# Mutating a nanobody against Na(+)-translocating NADH-quinone reductase subunit F

The target is this Bacteroidota protein, or possibly one domain of it: MNIVGRELEADGFEFMAVNSKPKKNPQFMCLKEKKLHFIVVRNVVYPKNPRAYDTVFMKKMKENAEKFEARAYYAGVGLSNATDQKLPVSLNEDYVVDYDGLIEV

The starting nanobody is: QVQLVESGGGLVQPGGSLRLSCAASRSLSDFAKVGWYRQAPGKERESVASHFGNGRIEYADSVKGRFTISRDNAKNTVYLQMNSLKPEDTAVYYCTTIDLDDGSGSWGQGTQVTVSS

The target site spans strands carrying Glu14, Met16, Met29 and Phe38, a helix carrying Asn64, Lys67 and Phe68, and loops bearing Lys21 and Lys34. The nanobody meets it mainly through CDR2, CDR3 and its framework.

All structures and binding effects here come from calculation, not experiment. Numbering runs sequentially along each chain, not by an antibody scheme. Mutated residues are always the nanobody's, and their contact partners the target's.

## Round 1: leucine 100 to tyrosine, aspartate 101 to glutamate

In CDR3, Leu100 rests on Ala17, while Asp101 pairs with Lys21, touches Lys24 and hydrogen-bonds through its backbone to Asn19. What do larger side chains do here?

The pair is predicted to impair binding. No reliable placement emerges, and neither mutation can be blamed alone.

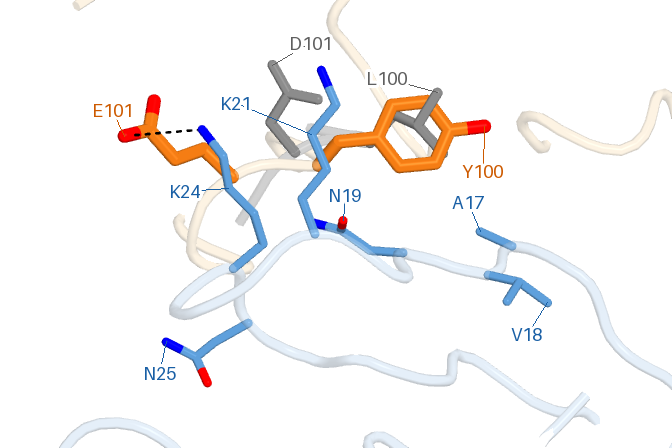
Mutations to Tyr100 and Glu101 beside target Ala17, Asn19 and Lys21, with old side chains gray, new ones orange and the target blue. Each close-up shows one of several predicted models, with close polar atoms joined by dashes; some don't hold up in repeat predictions, and the text doesn't count them.

## Round 2: arginine 56 to lysine, glutamate 58 to valine

In CDR2, Arg56 forms a salt bridge with Glu14, and Glu58 lies against Leu31. How do shorter replacements fare?

The variant scores level with the start. Lys56 keeps the bridge and packs against Met16, while Val58 only grazes Leu31. Retaining the positive charge probably preserves what matters.

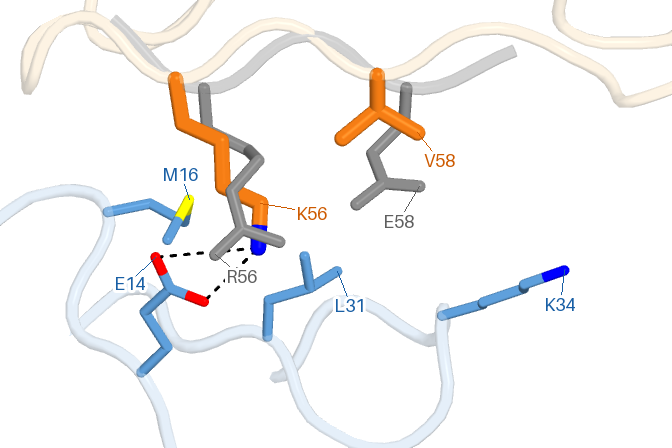
Mutations to Lys56 and Val58, with target Glu14, Met16 and Leu31.

## Round 3: serine 106 to alanine

Ser106 in CDR3 only brushes Phe68. Does its hydroxyl matter?

Predicted binding is essentially unchanged. Alanine makes equally little contact, suggesting a peripheral position.

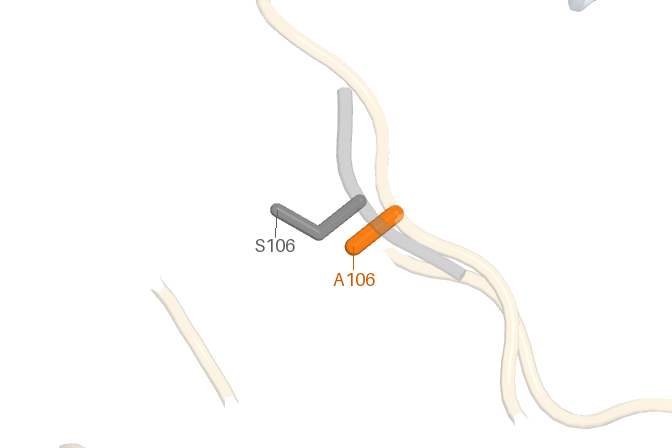
The mutation of Ser106 to alanine, with no target residue close enough to draw.

## Round 4: aspartate 101 to lysine, glycine 105 to leucine

Asp101 pairs with Lys21, and the backbone of Gly105 in CDR3 hydrogen-bonds to Asn64. What follows from reversing a charge and adding bulk?

The modelled interface deteriorates, leaving the nanobody's position uncertain. Lys101 might repel Lys21, or leucine might crowd the helix.

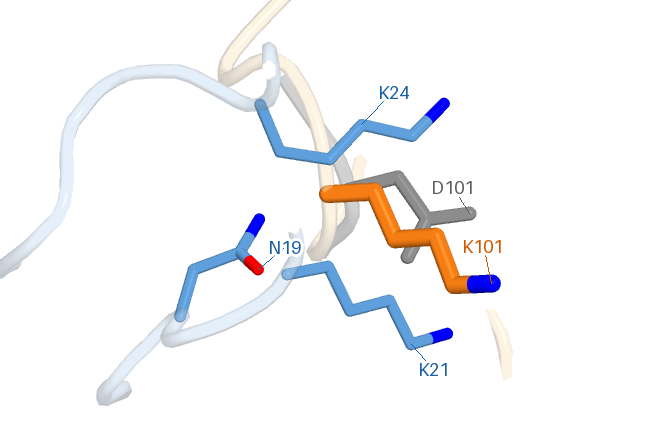
The mutation to Lys101, overlaid on the earlier pose, with target Asn19, Lys21 and Lys24.

## Round 5: aspartate 102 to glutamate, glycine 105 to leucine

Asp102 in CDR3 skims Asn25 and Pro26, while Gly105 bonds to Asn64. How does leucine fare with this partner?

This variant scores below the start and lacks a convincing pose. Leucine, shared with the previous round, is a suspect but is not isolated.

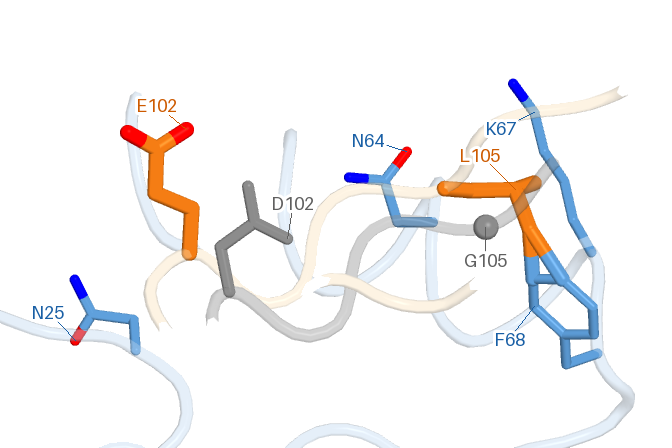
Mutations to Glu102 and Leu105, with target Asn25, Asn64 and Phe68.

## Round 6: glycine 105 to phenylalanine

Gly105 contacts Asn64 through its backbone. What does an aromatic ring do there?

It is predicted to impair binding, with no dependable docking. Together with both leucine variants, this suggests that position 105 needs glycine's small size or flexibility.

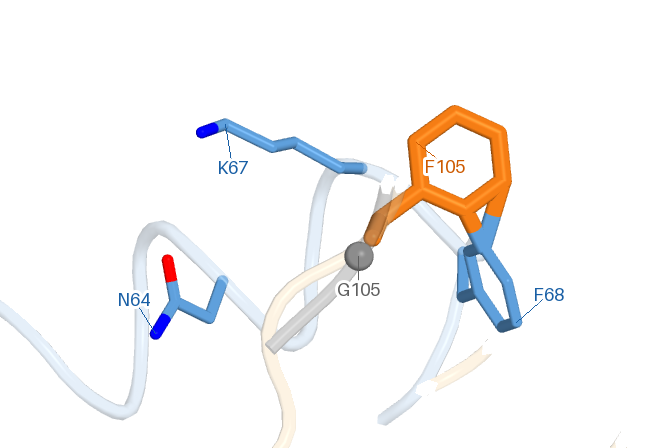
The mutation to Phe105, with target Asn64, Lys67 and Phe68.

## Round 7: phenylalanine 52 to asparagine, aspartate 101 to asparagine

Phe52 in CDR2 covers Met16 and Leu36, and Asp101 pairs with Lys21. Can neutral amides stand in?

The modelled interface deteriorates and the pose becomes unclear. Losing hydrophobic cover, the salt bridge or both could be responsible.

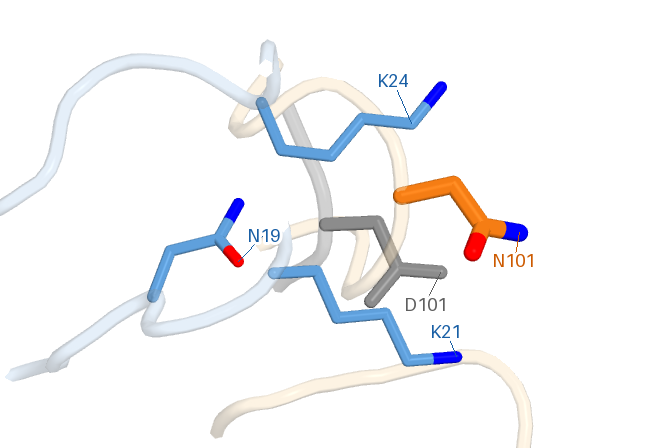
The mutation to Asn101, with target Asn19, Lys21 and Lys24.

## Round 8: phenylalanine 52 to isoleucine

The Phe52 ring lies on Met16 and Leu36. Will a branched hydrophobic side chain serve?

Isoleucine scores below the start, without a trustworthy placement. In this design, the ring's reach may matter beyond its hydrophobicity.

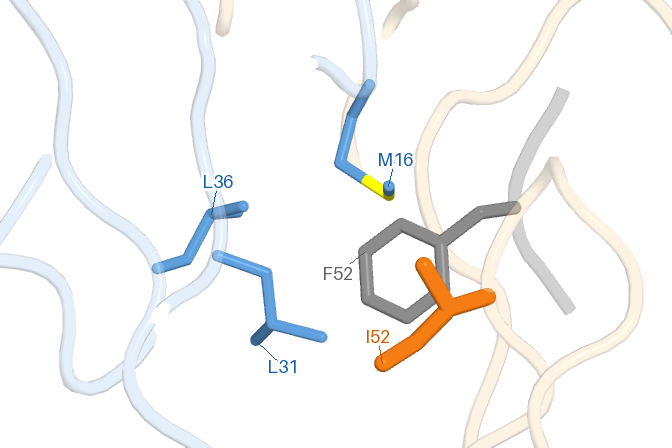
The mutation to Ile52, with target Met16, Leu31 and Leu36.

## Round 9: leucine 100 to phenylalanine

Leu100 rests on Ala17. What does a broader side chain change?

Predicted binding holds steady, so the start remains the best design so far. Phe100 spreads over Ala17, Val18 and Asn19 and gains a backbone hydrogen bond to Asn19, while the nanobody's Asp101 loses its own. These changes may cancel.

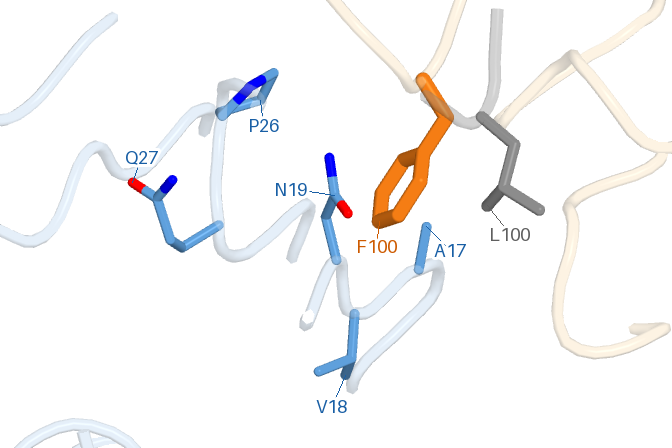
The mutation to Phe100, with target Ala17, Val18 and Asn19.

## Round 10: glycine 103 to phenylalanine

Gly103 in CDR3 hydrogen-bonds through its backbone to Asn64. How does a ring fare at this glycine?

The mutation is predicted to improve binding and is carried forward. Phe103 nestles against Gln27, Phe28, Met29, Phe38 and Met61, probably filling a largely hydrophobic pocket between strands and helix. CDR2 also gains backbone hydrogen bonds with Met16.

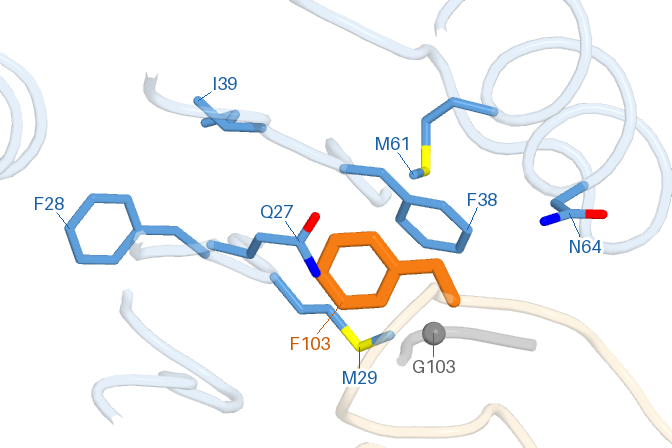
The mutation to Phe103, with target Gln27, Phe28, Met29, Phe38 and Met61.

## Round 11: asparagine 54 to tryptophan, glutamate 58 to tyrosine, leucine 100 to asparagine

Asn54 in CDR2 hydrogen-bonds to the backbones of Phe15 and Met16, Glu58 now grazes Leu31, and Leu100 contacts Asn19. What is the combined effect?

The variant scores below the best design so far. Trp54 lies along Phe15 to Val18 but loses the Phe15 bond, Tyr58 finds no lasting partner, and Asn100 keeps leucine's contacts. The nanobody's Gly53 also loses its Met16 bond, so disturbed pairing with this strand may contribute.

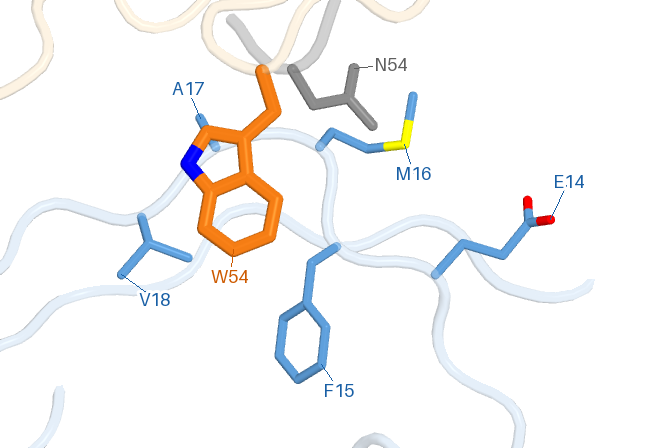
The mutation to Trp54, with target Phe15, Met16, Ala17 and Val18.

## Round 12: lysine 33 to histidine, isoleucine 57 to threonine

Lys33 in CDR1 brushes Met29 and Phe68, while Ile57 in CDR2 has no regular partner. Do these marginal positions matter?

The modelled interface improves, and both mutations are kept. His33 packs against Met29, whereas Thr57 stays out of contact. A mostly neutral ring may suit that hydrophobic surface better than a charge, though the two effects are not separated.

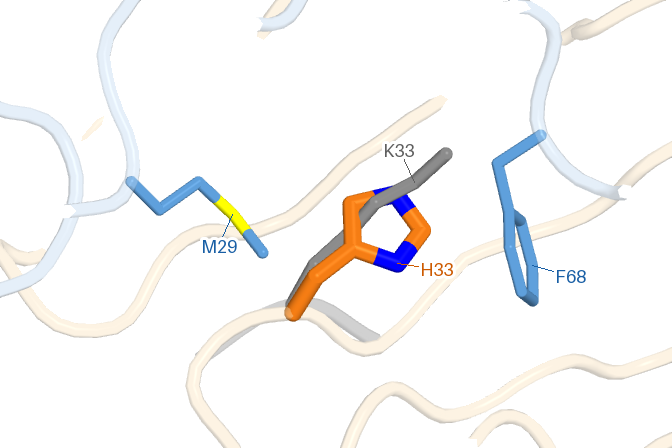
The mutation to His33, with target Met29 and Phe68.

## Round 13: asparagine 54 to glycine, arginine 56 to lysine, phenylalanine 103 to tyrosine

Asn54 bonds to Phe15 and Met16, Arg56 pairs with Glu14, and Phe103 occupies the pocket. How does this trio compare?

It scores alongside the best design so far. Gly54 loses its bonds, but Lys56 takes over the one to Phe15 and keeps the salt bridge. Tyr103 stays in the pocket, hydrogen-bonding to the backbones of Phe28 and Ile39. Gains plausibly offset losses.

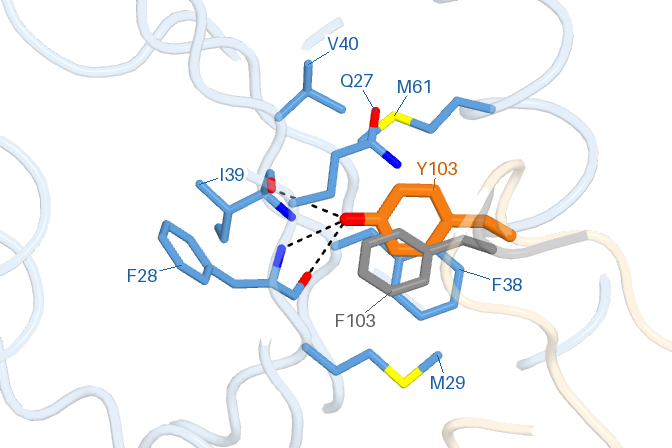
The mutation to Tyr103, with target Phe28, Phe38, Ile39 and Met61.

## Round 14: alanine 32 to isoleucine, phenylalanine 103 to arginine

Ala32 in CDR1 and Phe103 both lie against Met29. What happens with more bulk at one and a charge at the other?

The pair is predicted to impair binding severely, and no credible pose remains. Burying arginine among hydrophobic residues is probably costly, though isoleucine may also crowd Met29.

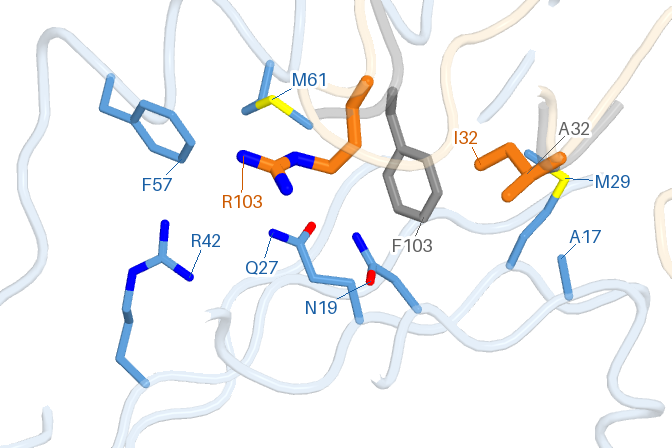
Mutations to Ile32 and Arg103, with target Gln27, Met29 and Met61.

## Round 15: arginine 56 to proline, aspartate 102 to proline, phenylalanine 103 to tyrosine

Arg56 contacts Glu14 and Met16, Asp102 skims Gln27, Met61 and Asn64, and Phe103 fills the pocket. How do stiffer loops fare alongside tyrosine?

The variant scores far below the best design so far and cannot be placed reliably. Since round 13 accommodates tyrosine, the prolines are likelier causes: they restrict the backbone, and Pro56 cannot form a salt bridge.

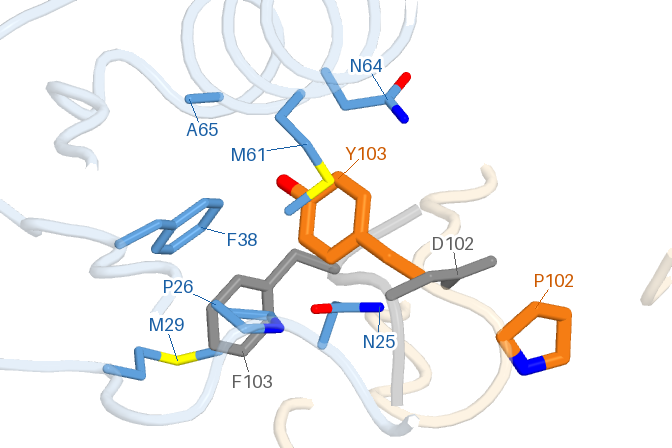
Mutations to Pro102 and Tyr103, with target Pro26, Phe38 and Met61.

## Round 16: arginine 56 to lysine, serine 104 to threonine

Arg56 contacts Glu14 and Met16, while Ser104 in CDR3 grazes Asn64. Do conservative swaps register?

The modelled interface is about as good as before. Both replacements repeat the old contacts, again suggesting that either positive residue suits position 56.

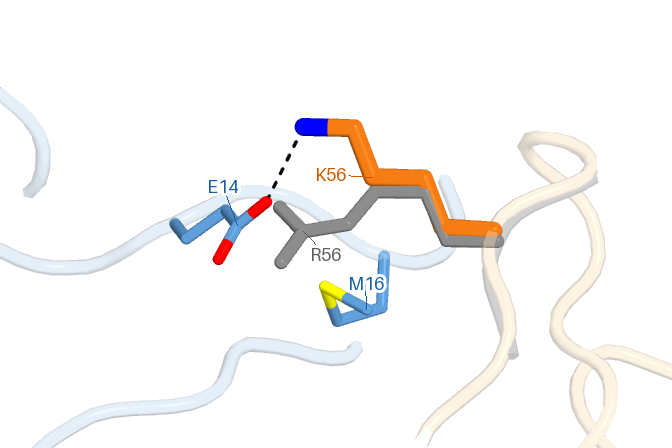
The mutation to Lys56, with target Glu14 and Met16.

## Round 17: phenylalanine 52 to isoleucine, phenylalanine 103 to methionine, serine 104 to glycine

Phe52 covers Met16, Met29 and Leu36, Phe103 sits in the pocket, and Ser104 brushes Asn64. What follows from removing both rings and the serine side chain?

Predicted binding hardly changes, although the pose shifts. Ile52 retains only Met16, Gly104 loses contact, and Met103 keeps Phe38 and Met61 while reaching Pro26, Asn64 and Ala65. The contacts do not explain why isoleucine is tolerated here but not in round 8.

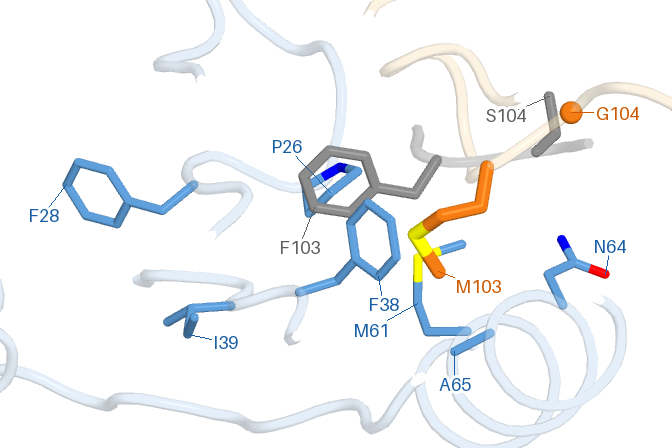
Mutations to Met103 and Gly104, with target Pro26, Phe38, Met61 and Asn64.

## Round 18: glycine 53 to serine, leucine 100 to asparagine, serine 104 to aspartate

Gly53 in CDR2 shares a backbone hydrogen bond with Met16, Leu100 contacts Asn19, and Ser104 grazes Asn64. What do more polar residues bring?

The trio scores above the best design so far and is kept. Asp104 packs against Asn64 and forms a salt bridge with Lys67, Asn100 bonds through its backbone to Asn19 and Gln27, and Ser53 loses the Met16 bond. The new charge pair is a plausible contributor, but no mutation is isolated.

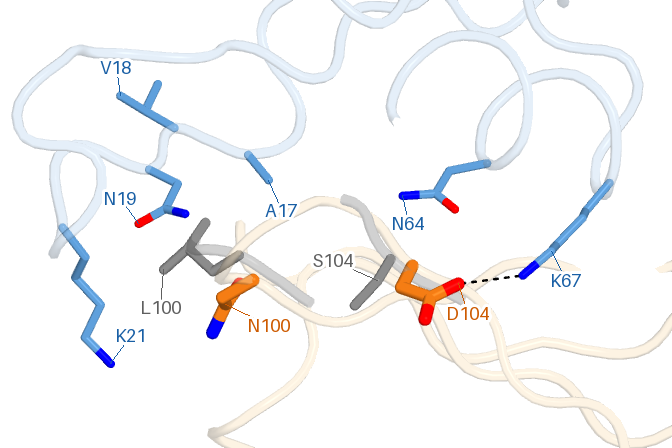
Mutations to Asn100 and Asp104, with target Asn19, Asn64 and Lys67.

## The resulting design

The best design overall carries His33, Ser53, Thr57, Asn100, Phe103 and Asp104. It scores far above the start, with moderate confidence in its modelled interface.

Its sequence is: QVQLVESGGGLVQPGGSLRLSCAASRSLSDFAHVGWYRQAPGKERESVASHFSNGRTEYADSVKGRFTISRDNAKNTVYLQMNSLKPEDTAVYYCTTIDNDDFDGSWGQGTQVTVSS

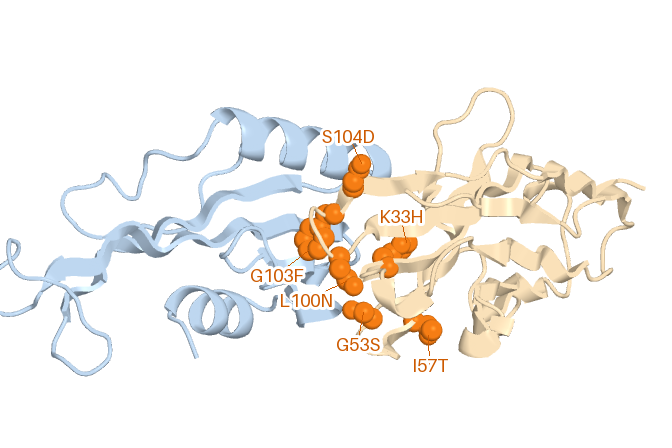
The final complex, with the target pale blue, the nanobody pale orange and mutated side chains as orange spheres.

## What this target wants

The predictions favor hydrophobic packing ringed by complementary charges. Nanobody position 103 suits a large uncharged side chain against target Phe38 and Met61: phenylalanine gives the only gain traced to one mutation, while tyrosine and methionine are tolerated in some combinations. Phenylalanine is the safer choice at 52, over target Met16 and Leu36. The nanobody's Ala32, His33 and Ile98 cover target Met29, and its Tyr37, Thr96 and Trp107 surround target Phe68.

At the rim, the models favor arginine or lysine at nanobody position 56, facing target Glu14. Aspartates at 61, 101, 102 and 104 meet target Lys34, Lys21, Lys60 and Lys67, respectively. Position 100 accepts varied side chains.

The predictions argue against bulk at nanobody position 105. Less certainly, because these mutations come only in combinations, they disfavor replacing Asp101, tryptophan at 54, isoleucine at 32, arginine at 103 and proline at 56 or 102.